# Interface changes in a minibinder against PurS

The target is the phosphoribosylformylglycinamidine synthase subunit PurS from a Bacteroidota bacterium.

Target sequence: MALYEVLVSVLLRPVLLDPEGETIARAIQRQGQPAVQGVRAGRAFLLYLQAPDPEAALRIADEVAQRLLHNPVVEIYLIHPPKAVPSQQAAPL

Starting binder: MSEFLRILREASSYEDFIEALRRMIEILRRAREESPGREAELARQMEEMASAALKELESEPDPFVRDFKFVREYRNVLRYVLAALAQ

In silico complex, binder last:
Amino acid sequence: MALYEVLVSVLLRPVLLDPEGETIARAIQRQGQPAVQGVRAGRAFLLYLQAPDPEAALRIADEVAQRLLHNPVVEIYLIHPPKAVPSQQAAPL
Amino acid sequence: MSEFLRILREASSYEDFIEALRRMIEILRRAREESPGREAELARQMEEMASAALKELESEPDPFVRDFKFVREYRNVLRYVLAALAQ
Repeated sequence: MALYEVLVSVLLRPVLLDPEGETIARAIQRQGQPAVQGVRAGRAFLLYLQAPDPEAALRIADEVAQRLLHNPVVEIYLIHPPKAVPSQQAAPL
Repeated sequence: MSEFLRILREASSYEDFIEALRRMIEILRRAREESPGREAELARQMEEMASAALKELESEPDPFVRDFKFVREYRNVLRYVLAALAQ
């Protein structure tokens, strides 16, 4: 068993308008970075979970994201590769 | 959209939020029928978001999970309303 850190990103489904992302993209371009063609804004969740290996950590994170972290009608989620971390967490519970 | 922000600010409980979602859906349906172009598309998407939130909350039997979902959906709807007002 190890402690894993798993980043889950939740965004609006691509076909939906993202007014927050549009506003951010315009702000970035006005500040002098026209290379940024667009922005999709969302929410990130950093999970700390116990698992025997990274594949198990990924399965746990996927189940949690699917059941609790997103609304599938309007959102998608992305799970980043798990990272093994020391058993101590940096932030309090 | 400013009326939706007021409705959401007044909704401090699960029951208040359910009522707020239903009221918003009614308003958005009329707005879709009365507005062309981008306003109708924004109204359609907001109605979809509000309806999705309502379904998620009403279909959750565990009161602890339901309370978590309430916070999640309230945040999602509020973020969209605020972003739409900035347009």

Every structure and outcome described here is computationally predicted rather than measured.

## R38L, A52R and E73K

The mutant with R38L, A52R and E73K ranks lower than the starting design, which remains the incumbent. Originally, binder R38 forms a salt bridge with target E22, while binder E73 and the backbone of A52 hydrogen-bond to target N71. The mutant cannot be placed reliably, so lost polar pairing and crowding at position 52 are only possible explanations.

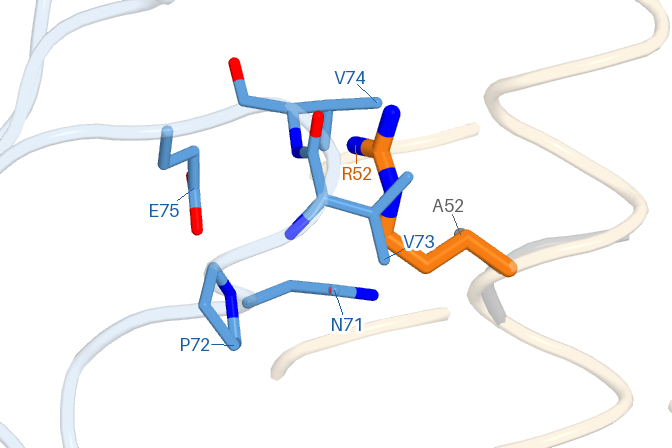
A52R, overlaid on the incumbent's pose, is shown near target N71 to E75, with the old side chain gray, the new one orange and target residues blue. Here and below, any dashes link polar atoms that lie close in one sampled model; a bond that most other predictions lack is treated as absent in the text.

## K69R, A83D and A84V

Together, K69R, A83D and A84V are predicted to destabilize the complex. Binder K69 and A84 only graze the target, whereas A83 rests against target P19 and E20. The new binding geometry is uncertain, but an aspartate beside that glutamate could be repelled.

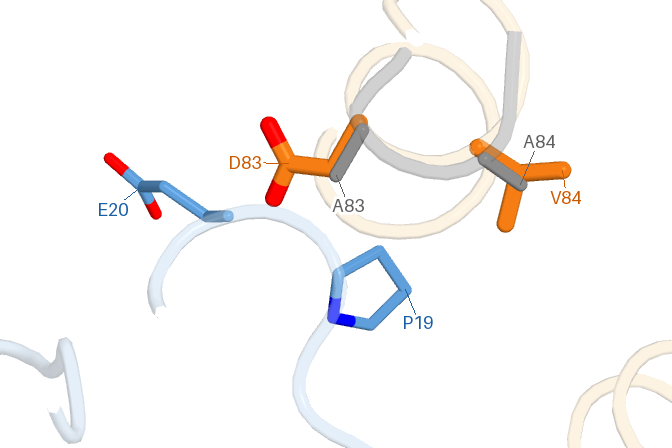
A83D and A84V are shown with target P19 and E20.

## E41F, Q45M and R72S

Combining E41F, Q45M and R72S lowers the ranking. In the incumbent, E41 and Q45 lie against target L17, and Q45 and R72 hydrogen-bond to the target backbone. No dependable pose emerges, although methionine lacks glutamine's amide and serine probably cannot match arginine's reach.

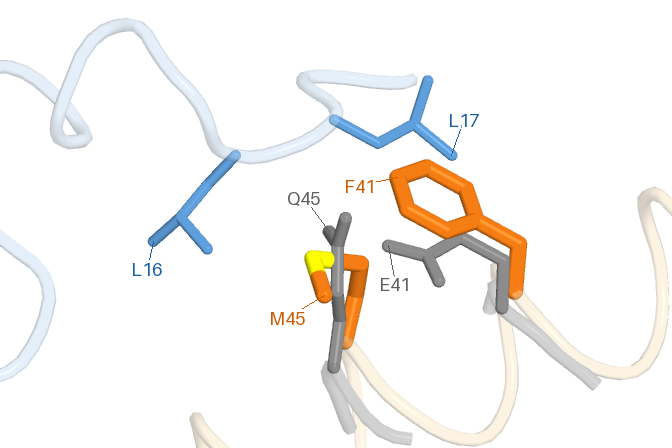
Q45M and E41F appear with target L16 and L17.

## E56Y, R72Q and E73D

The E56Y, R72Q and E73D mutant ranks below the incumbent. All three original residues face target L68 to P72, where binder R72 and E73 make hydrogen bonds. Shortening them may break those bonds, but the mutant's placement is too uncertain to tell.

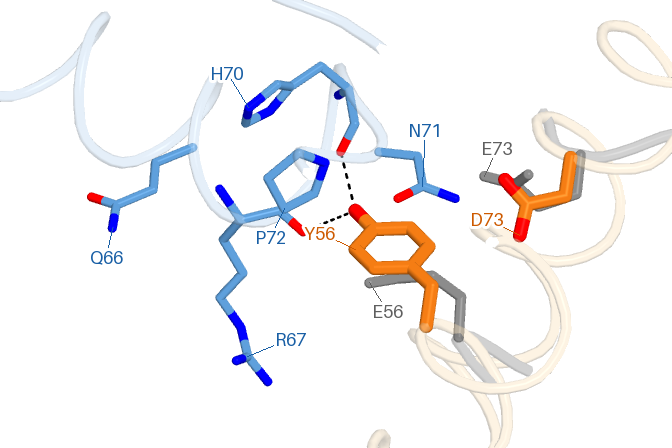
E56Y and E73D are drawn with target Q66, R67, H70, N71 and P72.

## R38F and R72L

With R38F and R72L, the ranking is essentially unchanged. Binder F38 gives up the salt bridge to target E22, and L72 trades hydrogen bonds to the target backbone for glancing contacts. A new salt bridge between binder E60 and target R67 may compensate. Neither change is kept.

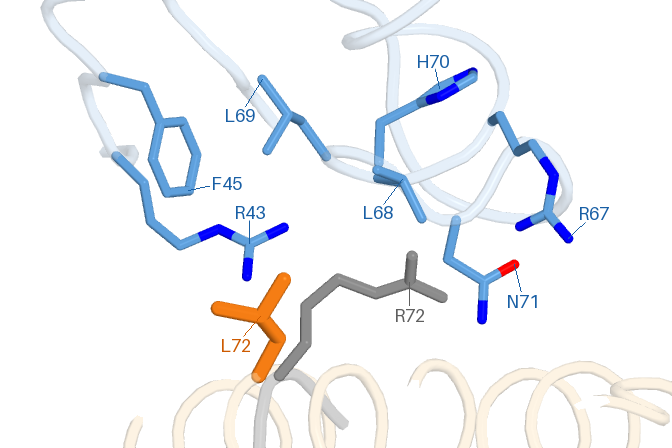
R72L is shown among target R43, F45 and R67 to N71.

## F68L, R79E and Y80A

F68L, R79E and Y80A yield a lower-ranking mutant. In the incumbent, these helix 4 positions respectively touch target L68, pair with target E20, and cover target L12 and P19. Charge reversal and lost aromatic surface are plausible costs, though there is no trustworthy model of the new contacts.

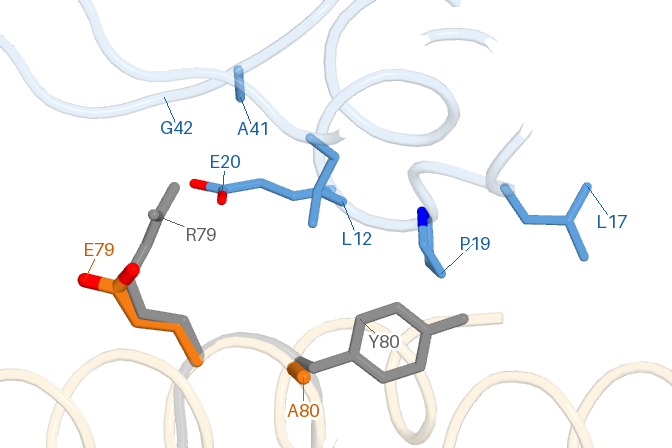
R79E and Y80A, overlaid on the incumbent's pose, appear with target L12, L17, P19, E20, A41 and G42.

## E48I, F68Y and V71R

The mutant carrying E48I, F68Y and V71R ranks far higher and becomes the incumbent. On helix 3, position 48 shifts its contact from target V74 to L16, offering a nonpolar side chain to a nonpolar surface. Binder Y68 keeps its contact with target L68 and adds a hydrogen bond to that residue's backbone, which phenylalanine's ring cannot supply. Binder Y80 also gains a bond to the target L17 backbone, while R71 makes no lasting contact. The contacts suggest roles for I48 and Y68, but neither is tested alone.

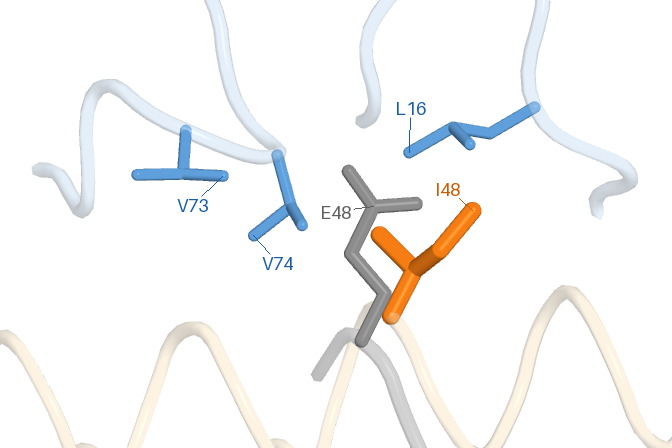
E48I is shown with target L16, V73 and V74.

## I48E, E73L and A84M

I48E, E73L and A84M are predicted to destabilize the complex strongly. Binder E48 leaves target L16 for V73 and V74, placing a charge beside nonpolar groups, and binder L73 loses the hydrogen bond to target N71. These costs probably outweigh the closer contact of binder M84 with target P19.

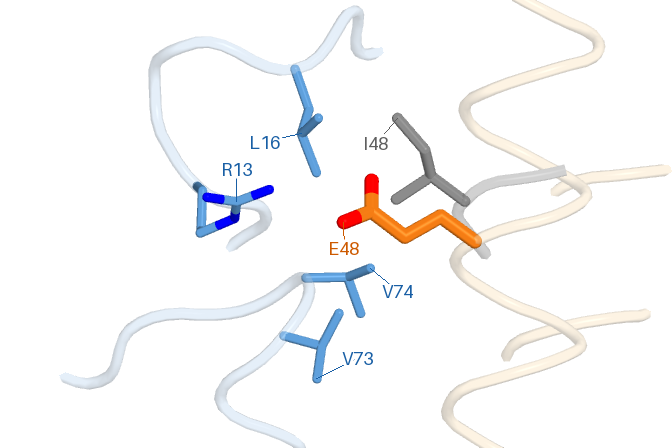
I48E is drawn with target R13, L16, V73 and V74.

## R38A and E56D

The ranking falls with R38A and E56D. Alanine removes the salt bridge to target E22, and the shorter aspartate scarcely reaches target N71. Binder E41 also loses contact with target L17. Unlike in the R38F mutant, no replacement salt bridge appears, which may explain the different outcome.

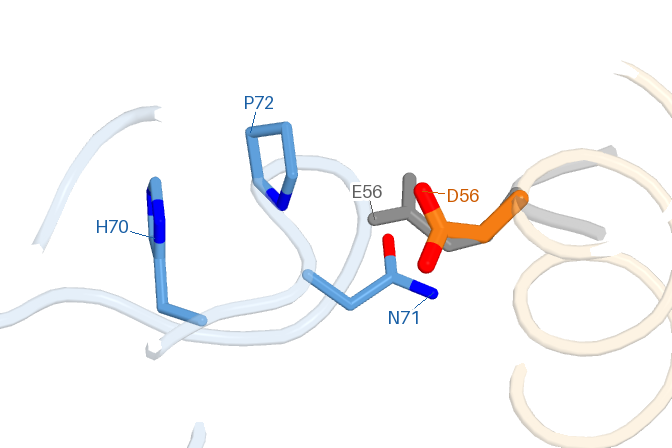
E56D appears beside target H70, N71 and P72.

## I18V and Q45N

I18V with Q45N is predicted to stabilize the complex, and both changes are carried forward. Binder N45 keeps the contact with target L16 and the bond to the L17 backbone, but no longer lies against L17, which binder L42 now touches. Binder N76 gains a hydrogen bond to target R43, while V18, in helix 2, has no persistent target contact. A subtly different fit may account for the gain.

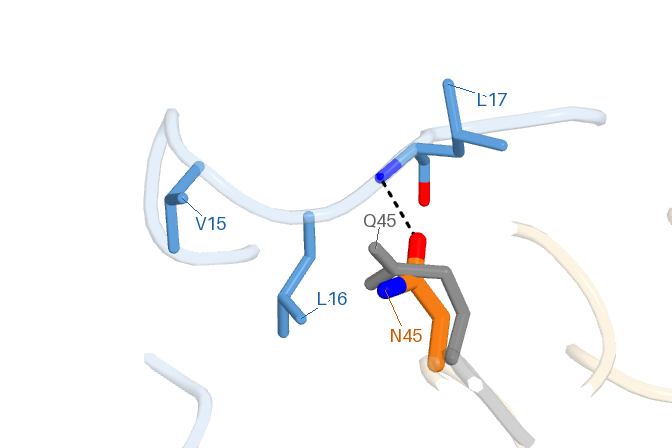
Q45N is shown with target V15, L16 and L17.

## E41Q and E56Q

The E41Q and E56Q mutant ranks about level with the incumbent and is not adopted. The glutamines preserve the respective contacts with target L17 and N71, suggesting that neither needs a negative charge. Binder N45 loses its bond to the target backbone, perhaps offset by new contacts of binder R38 and L42 with target L17 and P19.

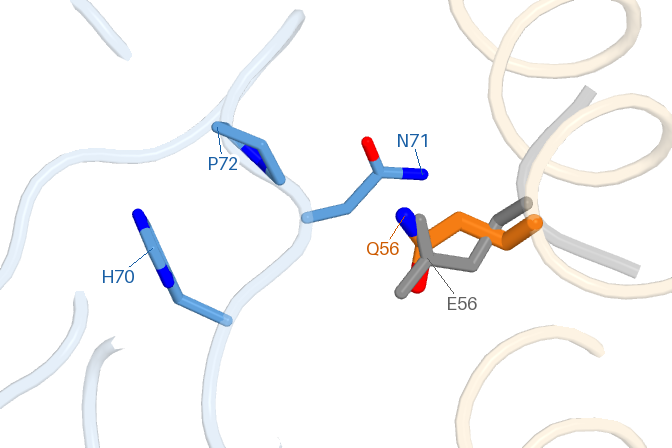
E56Q is drawn beside target H70, N71 and P72.

## N45R and R79T

Introducing N45R and R79T sends the ranking far lower. Binder R45 touches target L16 and L17 but lacks the backbone hydrogen bond. The short T79 loses both the salt bridge to target E20 and the incumbent's bond to the target G42 backbone. Binder R38 also parts from target E22, so the penalty may reflect several polar losses together.

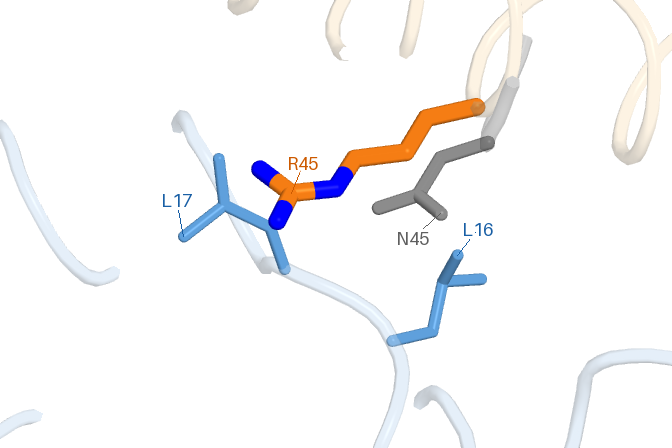
N45R appears with target L16 and L17.

## N45H and E58L

The mutant with N45H and E58L ranks higher and replaces the incumbent. Binder H45 retains the bond to the target L17 backbone and lies against both L16 and L17, consistent with a ring that offers a flat surface as well as polar nitrogens. Binder L58 makes no sustained target contact, although an indirect contribution through helix 3 is possible.

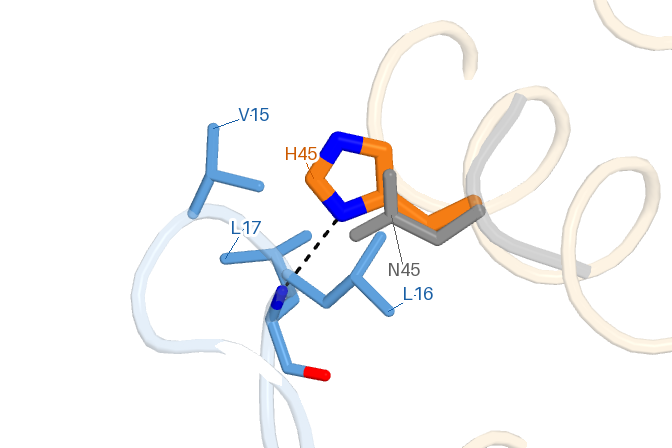
N45H is shown beside target V15, L16 and L17.

## H45Q and V77I

H45Q paired with V77I is predicted to destabilize the complex. Glutamine makes the same contacts as histidine, and binder I77 does not steadily engage the target, so the changed residues' own contacts do not explain the result. The cost may lie nearby, where binder I48 loses target L16 and binder M49 loses target L12 and V74.

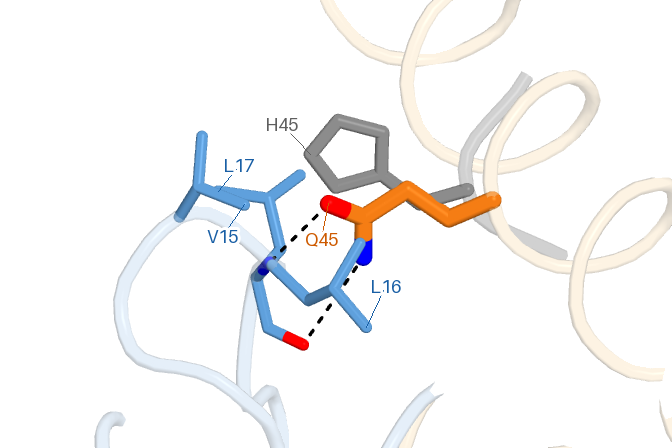
H45Q is drawn with target V15, L16 and L17.

## E56R and E73D

With E56R and E73D, the design ranks far lower. Binder R56 still touches target N71, but D73 loses the hydrogen bond to it, suggesting that charge without glutamate's length is insufficient. Bonds from binder N76 to target R43 and from binder R79 to target G42 also disappear, and the two changes cannot be separated.

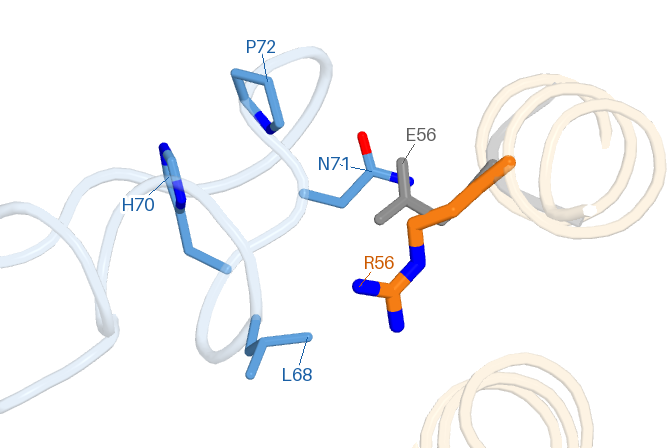
E56R appears with target L68, H70, N71 and P72.

## E56V and Q87Y

The E56V and Q87Y mutant ranks lower than the incumbent. Binder V56 maintains contact with target N71. The terminal Y87 spreads across target L17, P19 and E22 but forfeits glutamine's bond to the P19 backbone. Binder R38 loses its salt bridge to target E22, possibly displaced by the ring, and binder N76 loses its bond to target R43.

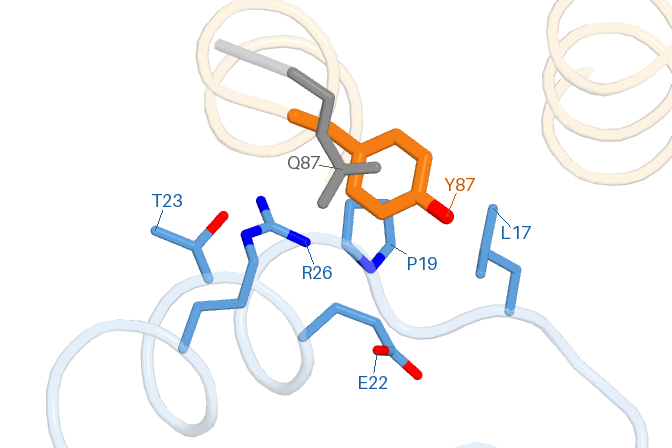
Q87Y is shown with target L17, P19, E22, T23 and R26.

## I18V, Q45H, E48I, E58L, F68Y and V71R

The best design overall is the N45H and E58L mutant, which carries these six changes from the start. It ranks far higher than the starting binder, and its interface is predicted with confidence.

Final binder: MSEFLRILREASSYEDFVEALRRMIEILRRAREESPGREAELARHMEIMASAALKELLSEPDPFVRDYKFRREYRNVLRYVLAALAQ

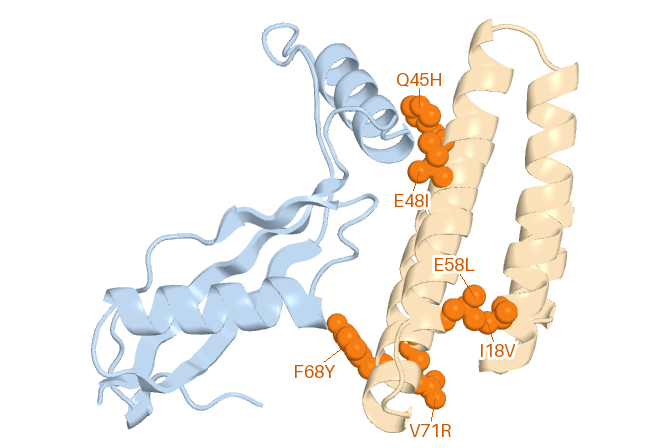
The final complex is shown with the target pale blue, the binder pale orange and side chains that differ from the start as orange spheres.

## What the predictions favor

The predictions favor nonpolar cover for target L12, L16, L17, P19 and V74, supplied by binder helices 3 and 4 through L42, I48, M49 and Y80. Rings that also hydrogen-bond to the target backbone appear well suited: binder H45 and Y80 at target L17, and binder Y68 at target L68. Alanine remains at the closely contacting binder positions 52 and 83.

Around these, the favored designs keep long polar side chains: binder R38 and R79 for target E22 and E20, binder E73 for target N71, and binder Q87 for the target P19 backbone. Binder N76 and R72 add hydrogen bonds, though R72 appears replaceable in one context, and positions 41 and 56 tolerate glutamine.

Because every mutant combines changes, individual preferences are inferences. The predictions argue against replacing binder E73, placing acids at 48, 79 or 83, putting arginine at 45 or 52, and shortening R79 or Y80.